A leucine on one of the target's helices lies at the heart of this site, where all three binding loops of the starting nanobody meet it. The target is a DUF1492 domain-containing protein from Peptoniphilus, possibly just one domain of it. All structures and binding outcomes here come from a predictive model, and none is measured.

Target: MTKKEFREIIYLDHLINSKLRLLDNLKSSRLQVKGMQLKSDVVQVSKQGNKQEDLIIRILDLEKEITKDIDKLIREKKKAKTIIDKLDGPYKVIMSMRYLECMKWEEIAYRLDYSIQAVYKIHGQALKRVE

Starting nanobody: QVQLQESGGGLVQAGGSLRLSCTVSGRTGTNYVLGWFRQAAGKGREFVAAMLWSIGRTYHTDSVKGRFTISKDSAKNTMYLQMNSLKPEDTAVYYCAHRSRFNSNMSDLQFDNWGQGTQVTVSS

In silico complex, binder last:
């Protein structure tokens, strides 16, 4: 795997989080539309019902997207694990923490009792060994 | 602002089963993660299993995969941990934990709110 492919794991993790925030916003909007539909007169019901159905479709589509992205993340981590398992010592440890567990650099440094600069240096060396 | 209450711990013989419950209250949000962690005497807390609440996607540590099952009852705001084929090494205090946003880092440092724990003891 290339450096770019390893970074894609981190990007995909962040993307899932962003889609979950969007999902929360859509679900809040659906509740607001449903409340309006219950209070509307007969003339307005069909228009508000169509908006309710549009929001439901968007929510279901987004849930499917998020599920696919999570499945992709799991597959990409399995591929990364195969490559990372060939490394030894601190290279294996840092690459596992970063790309299999998606830890932030500060947490990695904290858990290993390393400076963040040492973590960056070891990470750079590990990437050269897997490319 | 988030409260977590565990229940269902106890003493069980090796090979037996227990079901833990975690009830969530307060301002949880809709896209939160609930997790199970455990801490054996003299050891740090370790990740066991978690669920992304909104879509039901689950995660397990390798040592419990196939033996433990995480599930939910959305109407009761309750997560369950069904523990089967229990081993003495599963003996620990089990904690429920909450985090308000997803990422795949299941470290205990990423969870904001914690229950008081429930003891699980597996005798040989």
């Amino acid at each position: 795997m290339t450096k770019k492919e390893f970074r894609e794991i981190i990007y995909l993790d962040h993307l899932i989080n962003s889609k979950l925030r969007l999902l929360d916003n859509l679900k809040s909007s659906r509740l607001q539309v449903k409340g309006m539909q219950l209070k509307s007169d007969v003339v307005q019901v069909s228009k508000q019902g169509n908006k309710q159905e549009d929001l439901i479709i968007r929510i279901l589509d987004l849930e499917k997207e998020i599920t696919k992205d999570i499945d992709k993340l799991i597959r990409e981590k399995k591929k990364a694990k195969t490559i990372i398992d060939k490394l030894d010592g601190p290279y294996k440890v840092i690459m596992s923490m970063r790309y299999l567990e998606c830890m932030k650099w500060e947490e990695i440094a904290y858990r290993l009792d390393y400076s963040i600069q040492a973590v960056y240096k070891i990470h750079g060396q590990a990437l050269k060994r897997v490319e | 602002q988030v409260q977590l209450q565990e229940s269902g711990g106890g003493l069980v013989q090796a090979g037996g089963s227990l079901r833990l419950s975690c009830t969530v209250s307060g301002r949880t949000g809709t896209n939160y993660v609930l997790g199970w962690f455990r801490q054996a005497a003299g050891k740090g807390r370790e990740f066991v299993a978690a669920m992304l609440w909104s879509i039901g996607r689950t995660y397990h540590t390798d040592s419990v995969k196939g033996r433990f099952t995480i599930s939910k009852d959305s109407a009761k705001n309750t997560m369950y941990l069904q523990m089967n084929s229990l081993k003495p090494e599963d003996t620990a205090v089990y904690y429920c934990a909450h985090r308000s946003r997803f990422n795949s880092n299941m470290s205990d440092l990423q969870f904001d709110n914690w229950g008081q724990g429930t003891q699980v003891t597996v005798s040989s």

Numbering runs sequentially along each chain. The central leucine is the target's Leu20, part of a helical surface where Ile16, Ile66, Ile70 and Ile74 lie among charged residues. The binder's loops, CDR1, CDR2 and CDR3, reach it through Asn31, Leu52 and Phe102 respectively. Each trial mutates the running best, initially the starting nanobody, and is compared with it.

Trial 1. What does T30V, in CDR1, do?

Result: The design is about as likely to bind, by the model, and the running best stays. The binder's Thr30 hydrogen-bonds to the target's Asp24, whereas valine, similar in shape but lacking the hydroxyl, only packs against it. Other hydrogen bonds come and go, so this one seems dispensable or easily offset.

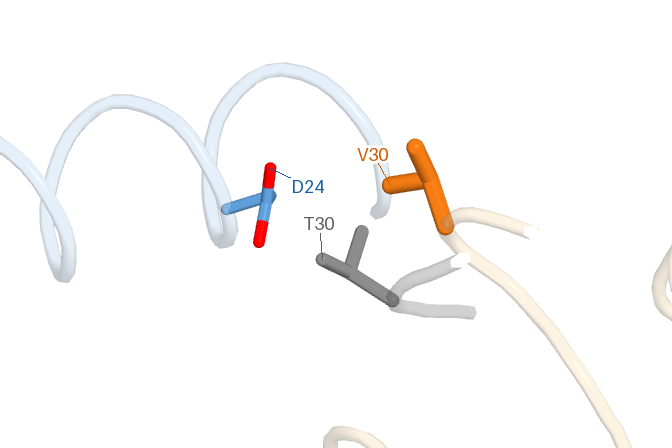
T30V beside the target's Asp24, with the old binder laid onto the new pose, the old side chain gray, the new one orange and the target's residues blue. Dashes in these pictures mark polar contacts in a single prediction; the discussion ignores those that don't recur across predictions.

Trial 2. How does R57Y, in CDR2, fare?

Result: The modelled interface improves greatly, and this becomes the running best. Arg57 touches the target's Ile70 and forms a salt bridge with Asp71. Tyrosine lies against Thr67, Ile70, Asp71 and Ile74 and hydrogen-bonds to Asp71, while the binder's Phe102 also gains contact with Ile70. Covering this largely nonpolar patch is probably worth more than the charge pair.

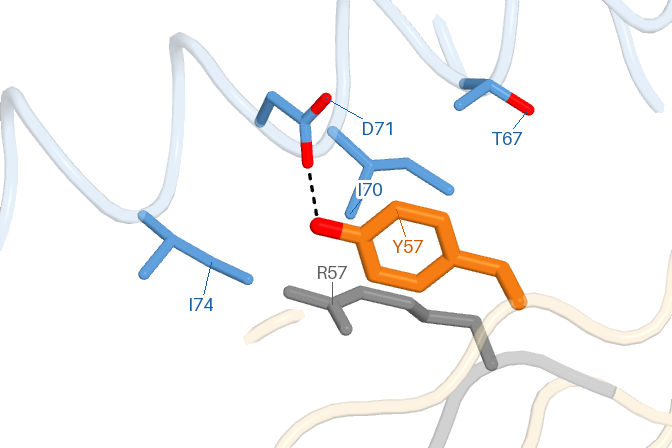
R57Y with the target's Thr67, Ile70, Asp71 and Ile74.

Trial 3. What follows from S54F and Y59A together in CDR2?

Result: The modelled interaction gets weaker, and both are dropped. Ser54 only grazes the target, and phenylalanine there rests on the target's Lys27. Meanwhile, Tyr59's packing against the target's Ile74 disappears with alanine. Uncovering Ile74 is a plausible cost, but the mutations cannot be judged separately.

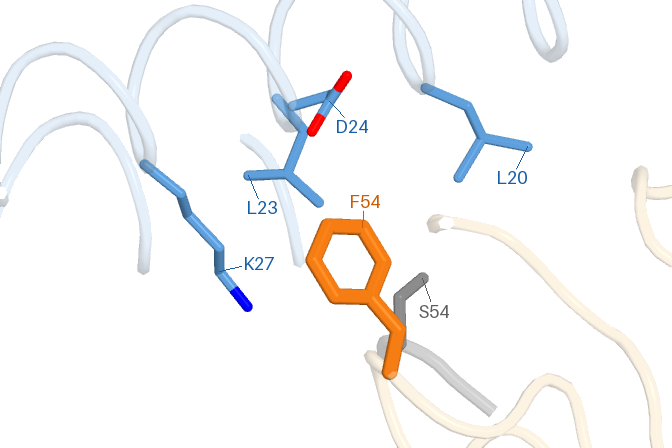
S54F with the target's Leu20, Leu23, Asp24 and Lys27.

Trial 4. What happens with F102L and N103L in CDR3?

Result: By the model, the design is less likely to bind, so neither is kept. Phe102 sits against the target's Ile16, Leu20, Ile70 and Leu73, while the smaller leucine merely brushes that area. Asn103 has little contact, and Leu103 has none that lasts. An underfilled hydrophobic hollow is the likeliest explanation, though neither change is tested alone.

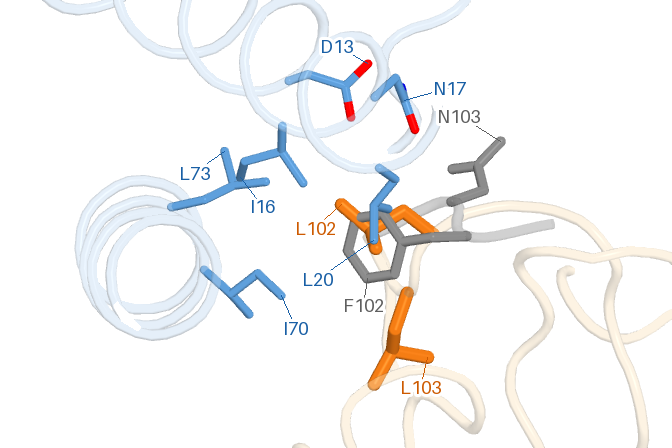
F102L and N103L with the target's Asp13, Ile16, Asn17, Leu20, Ile70 and Leu73.

Trial 5. What is the effect of N105Y, in CDR3?

Result: The modelled interaction gets stronger, and Tyr105 joins Tyr57 in the running best. Asn105 packs against the target's Glu101, and tyrosine extends that contact to Leu100. The ring probably helps by covering more nonpolar surface.

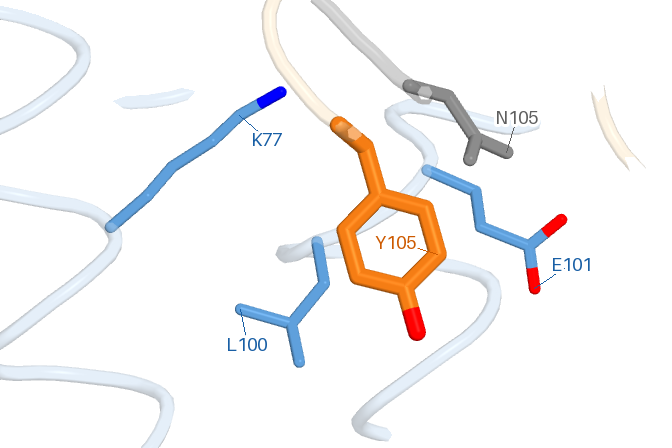
N105Y with the target's Lys77, Leu100 and Glu101.

Trial 6. How does the design respond to S104A, in CDR3?

Result: The modelled interface is about as good as before, and Ser104 stays. Alanine trades serine's hydrogen bond to the target's Lys77 for packing on Leu73, and the binder's Arg101 gains a salt bridge with the target's Asp13. The gains and the loss appear to balance.

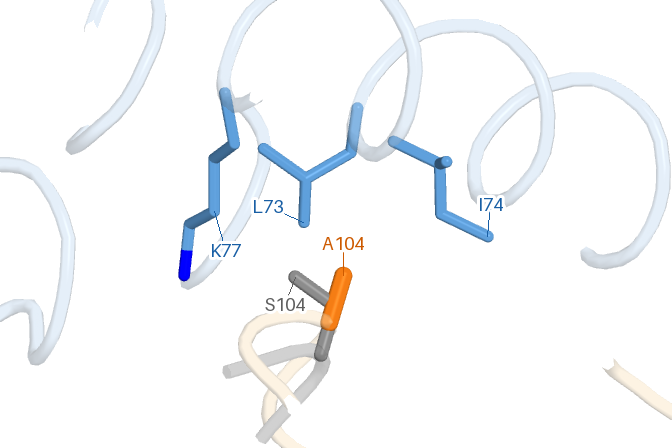
S104A with the target's Leu73, Ile74 and Lys77.

Trial 7. What comes of S54E in CDR2 with F102W in CDR3?

Result: The modelled interface deteriorates, and the pair is discarded. Ser54's backbone hydrogen bond to the target's Lys27 gives way to packing by glutamate. Tryptophan keeps Phe102's contacts with the target's Ile16, Leu20 and Ile70 and adds Leu73. The contacts do not clearly explain the decline. Glutamate may sit badly near the target's Asp24, or the larger ring may fit awkwardly.

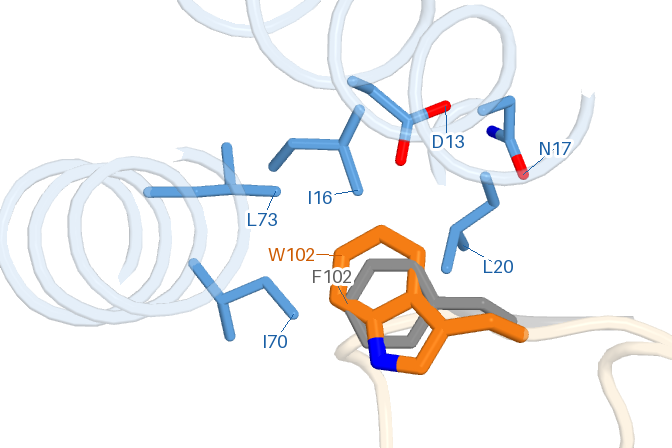
F102W with the target's Asp13, Ile16, Asn17, Leu20, Ile70 and Leu73.

Trial 8. What does Q110P, in CDR3, do?

Result: The model rates the design less likely to bind, and Gln110 stays. Glutamine hydrogen-bonds to the target's Glu101, which proline hardly reaches. The binder's Tyr105 also loses Glu101, although its Leu109 picks up that contact. Proline restricts the backbone, so altered loop shape may matter as well as the missing bond.

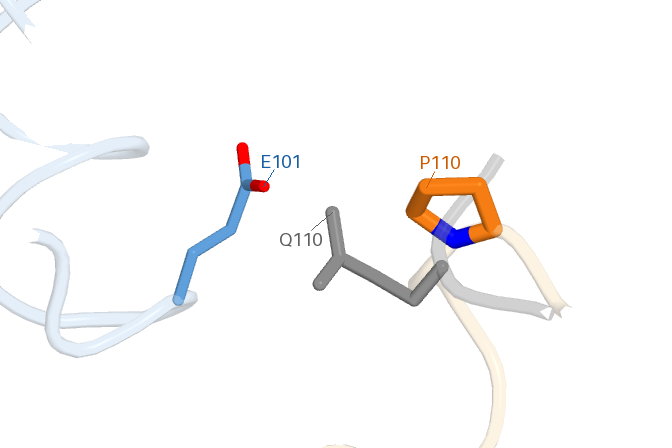
Q110P beside the target's Glu101.

Trial 9. How does Y57H, in CDR2, compare?

Result: The modelled interaction weakens, so Tyr57 remains. Histidine preserves the hydrogen bond to the target's Asp71 and the packing on Ile70, but no longer lies against Thr67, Asp71 or Ile74. This suggests that the hydrogen bond cannot carry the position without broader nonpolar contact.

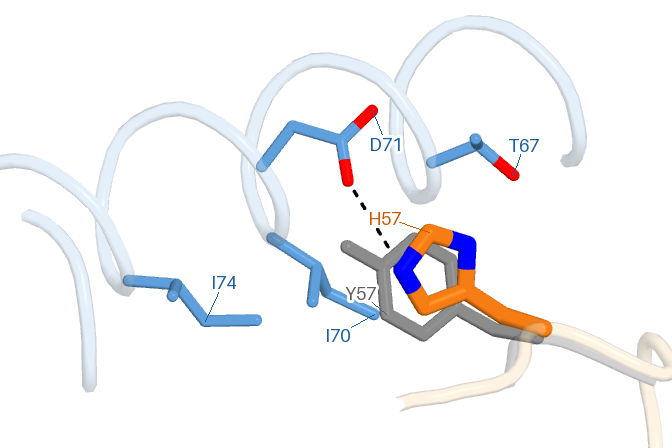
Y57H with the target's Thr67, Ile70, Asp71 and Ile74.

Trial 10. What happens when N31R in CDR1 accompanies Y57I in CDR2?

Result: The design is far less likely to bind, by the model, and neither mutation is kept. Beforehand, Asn31 rests on the target's Leu20 and Tyr57 spans Thr67 to Ile74. Afterwards the model cannot place the binder with confidence, so there are no reliable new contacts to explain the drop or to apportion it between the mutations.

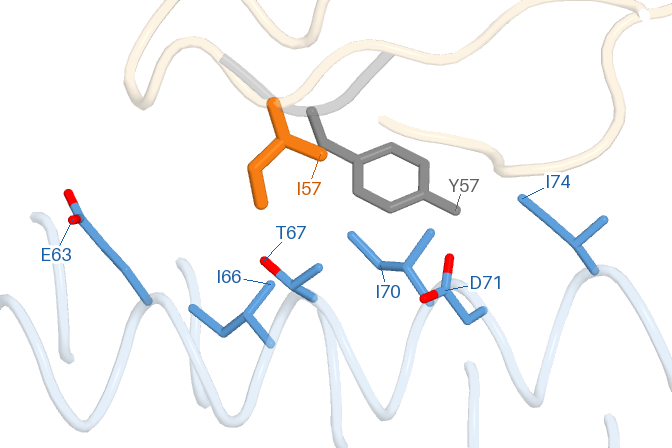
Y57I with the target's Glu63, Ile66, Thr67, Ile70, Asp71 and Ile74.

Trial 11. What is the outcome of Y59P, in CDR2?

Result: The modelled interface deteriorates, leaving the running best unchanged. Tyr59 packs on the target's Ile74, whereas proline only skims it, and new contact from the binder's Ser104 to Ile74 does not appear to compensate. Together with trial 3, this suggests that the ring is useful, though proline could also distort the backbone.

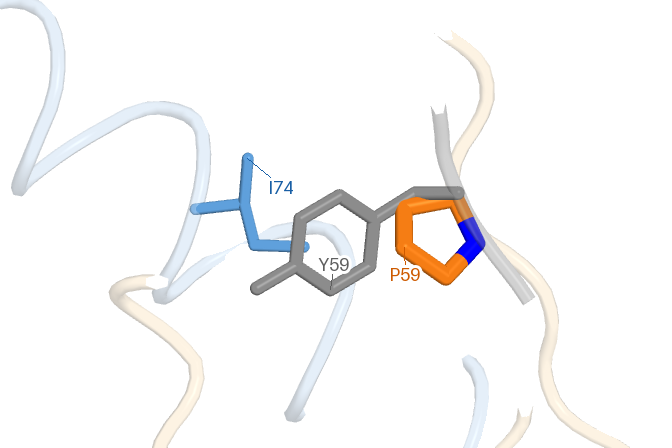
Y59P beside the target's Ile74.

Trial 12. How do S54F in CDR2 and F102S in CDR3 fare together?

Result: The modelled interaction gets much weaker, and both are rejected. Phe54 replaces Ser54's backbone bond to the target's Lys27 with packing on Leu23, Asp24 and Lys27. Ser102 hydrogen-bonds to the target's Asn17 but gives up Phe102's hold on Ile16, Leu20 and Ile70. The binder shifts, losing the target contacts of its Ser104 and Tyr105. Removing the central ring is the probable cause, although Phe54 may contribute.

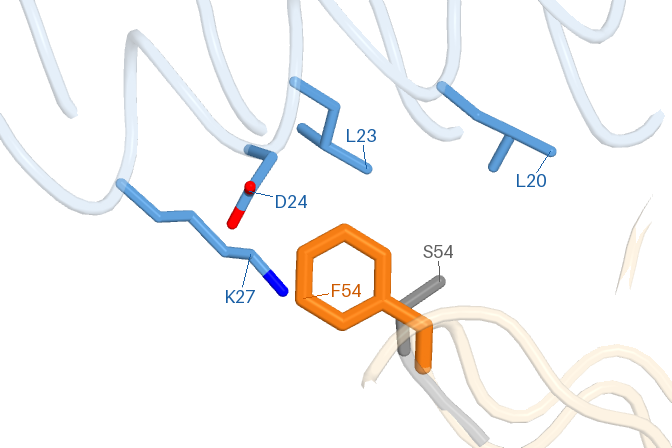
S54F with the target's Leu20, Leu23, Asp24 and Lys27.

Trial 13. What follows from S54L in CDR2 with S104A in CDR3?

Result: By the model, the design is more likely to bind, and both mutations enter the running best. Leu54 retains serine's backbone bond to the target's Lys27 and adds packing on Leu20, Leu23 and Asp24. Ala104 again exchanges the Lys77 bond for contact with Leu73, and the salt bridge from the binder's Arg101 to the target's Asp13 returns. Since S104A alone makes little difference in trial 6, leucine's fit against the target's leucines probably supplies the gain.

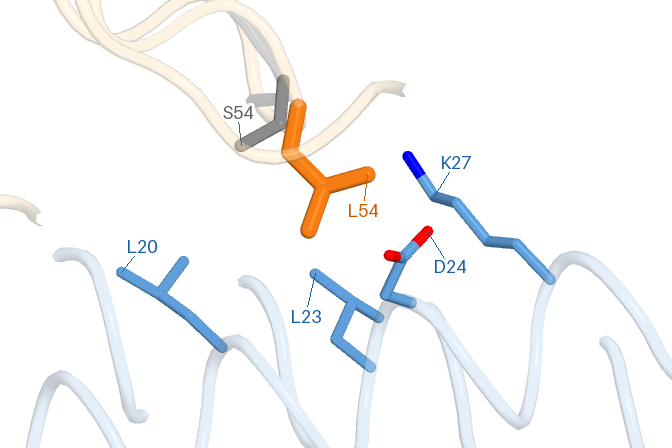
S54L with the target's Leu20, Leu23, Asp24 and Lys27.

Trial 14. What does T30G, in CDR1, do?

Result: The modelled interaction holds roughly steady, and Thr30 stays. Glycine loses threonine's hydrogen bond to the target's Asp24 and scarcely touches it. As with valine, the bond appears to add little.

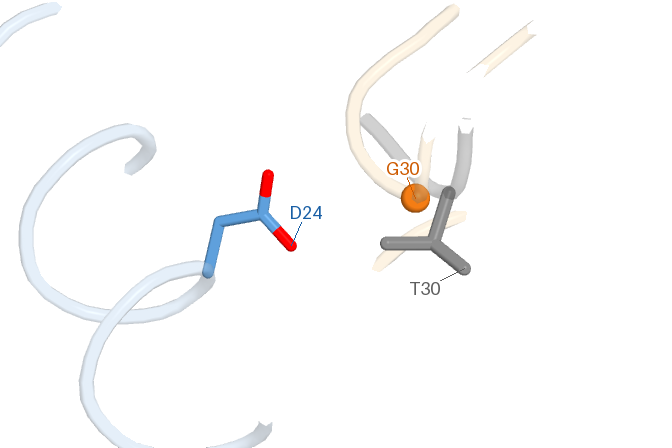
T30G beside the target's Asp24.

Trial 15. What comes of N31R in CDR1 with Q110Y in CDR3?

Result: The predicted chance of binding is about the same, and neither is adopted. Asn31 packs on the target's Asp24, while arginine forms a salt bridge with it and also lies along Leu20 and Arg21. Tyr110 loses glutamine's hydrogen bond to the target's Glu101 but packs on Glu101 and Met103. The binder's Leu54 loses contact with Leu20, so gains and losses may cancel. Arg31 is tolerated here, which casts some suspicion on Ile57 in trial 10, though the backgrounds differ.

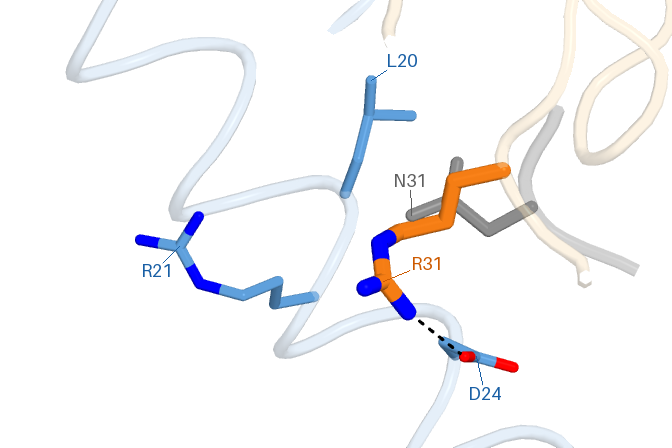
N31R with the target's Leu20, Arg21 and Asp24.

Trial 16. How does L54K, in CDR2, compare?

Result: The modelled interface deteriorates, and Leu54 remains. Lysine still touches the target's Leu23 and forms a salt bridge with Asp24, but loses leucine's packing on Leu20 and the backbone bond to Lys27. Its positive charge also comes close to Lys27. Repulsion and reduced nonpolar contact probably outweigh the salt bridge.

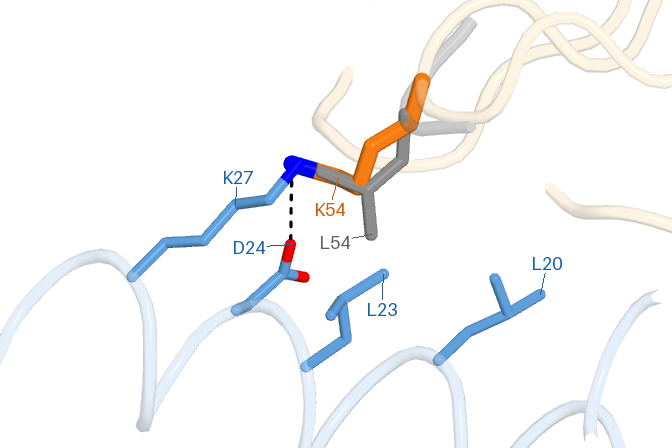
L54K with the target's Leu20, Leu23, Asp24 and Lys27.

Trial 17. What happens with Y57R in CDR2 and Y105N in CDR3?

Result: The model finds the design much less likely to bind, so both tyrosines stay. Arg57 regains its salt bridge with the target's Asp71 but loses tyrosine's broad packing. Asn105 still touches the target's Leu100 and Glu101, and hydrogen-bonds to the Leu100 backbone. These mutations undo trials 2 and 5, whose separate outcomes suggest that position 57 accounts for more of the loss.

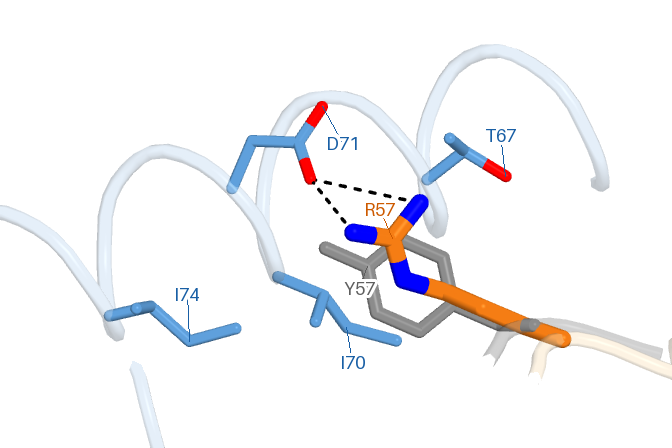
Y57R with the target's Thr67, Ile70, Asp71 and Ile74.

Trial 18. What is the effect of Y57L, in CDR2?

Result: The modelled interaction is about as strong as before, and Tyr57 is retained. Leucine packs on the target's Thr67 and Ile70 but loses tyrosine's contacts with Asp71 and Ile74, while the binder's Tyr59 gains contact with Ile70. Neither a ring nor the Asp71 hydrogen bond seems essential. What leucine and tyrosine share, unlike histidine and arginine, is packing across both Thr67 and Ile70.

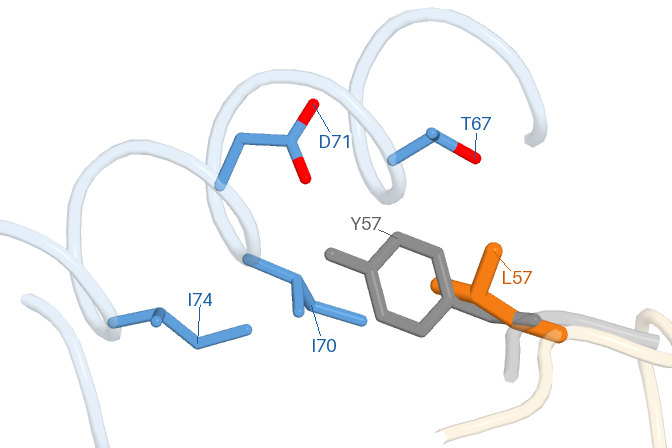
Y57L with the target's Thr67, Ile70, Asp71 and Ile74.

The best design overall comes from trial 13 and carries S54L, R57Y, S104A and N105Y. By the model, it is far more likely to bind than the starting nanobody, and its interface is predicted with confidence.

Final nanobody: QVQLQESGGGLVQAGGSLRLSCTVSGRTGTNYVLGWFRQAAGKGREFVAAMLWLIGYTYHTDSVKGRFTISKDSAKNTMYLQMNSLKPEDTAVYYCAHRSRFNAYMSDLQFDNWGQGTQVTVSS

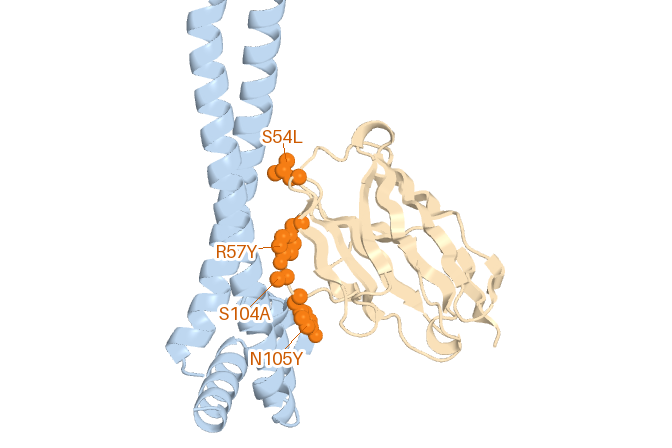
The whole final complex, with the target pale blue, the binder pale orange and the side chains that differ from the start as orange spheres.

For this target, the predictions favor covering the nonpolar patches along its helices. Binder position 57 does best with tyrosine or leucine across the target's Thr67 and Ile70, and position 54 with leucine against Leu20 and Leu23. Phenylalanine at 102 fills the space among the target's Ile16, Leu20 and Ile70. Every replacement for it fares worse, though always alongside a second mutation. Tyrosine is favored at 59, over the target's Ile74, and at 105, over Leu100 and Glu101. Positions 30 and 104 are more forgiving, and Arg31 and Tyr110 are tolerated as a pair.

The predictions argue against proline at binder positions 59 and 110, lysine at 54, and histidine or arginine at 57, with isoleucine at 57 also suspect. Above all, they discourage giving up well-fitted hydrophobic packing for a salt bridge or hydrogen bond.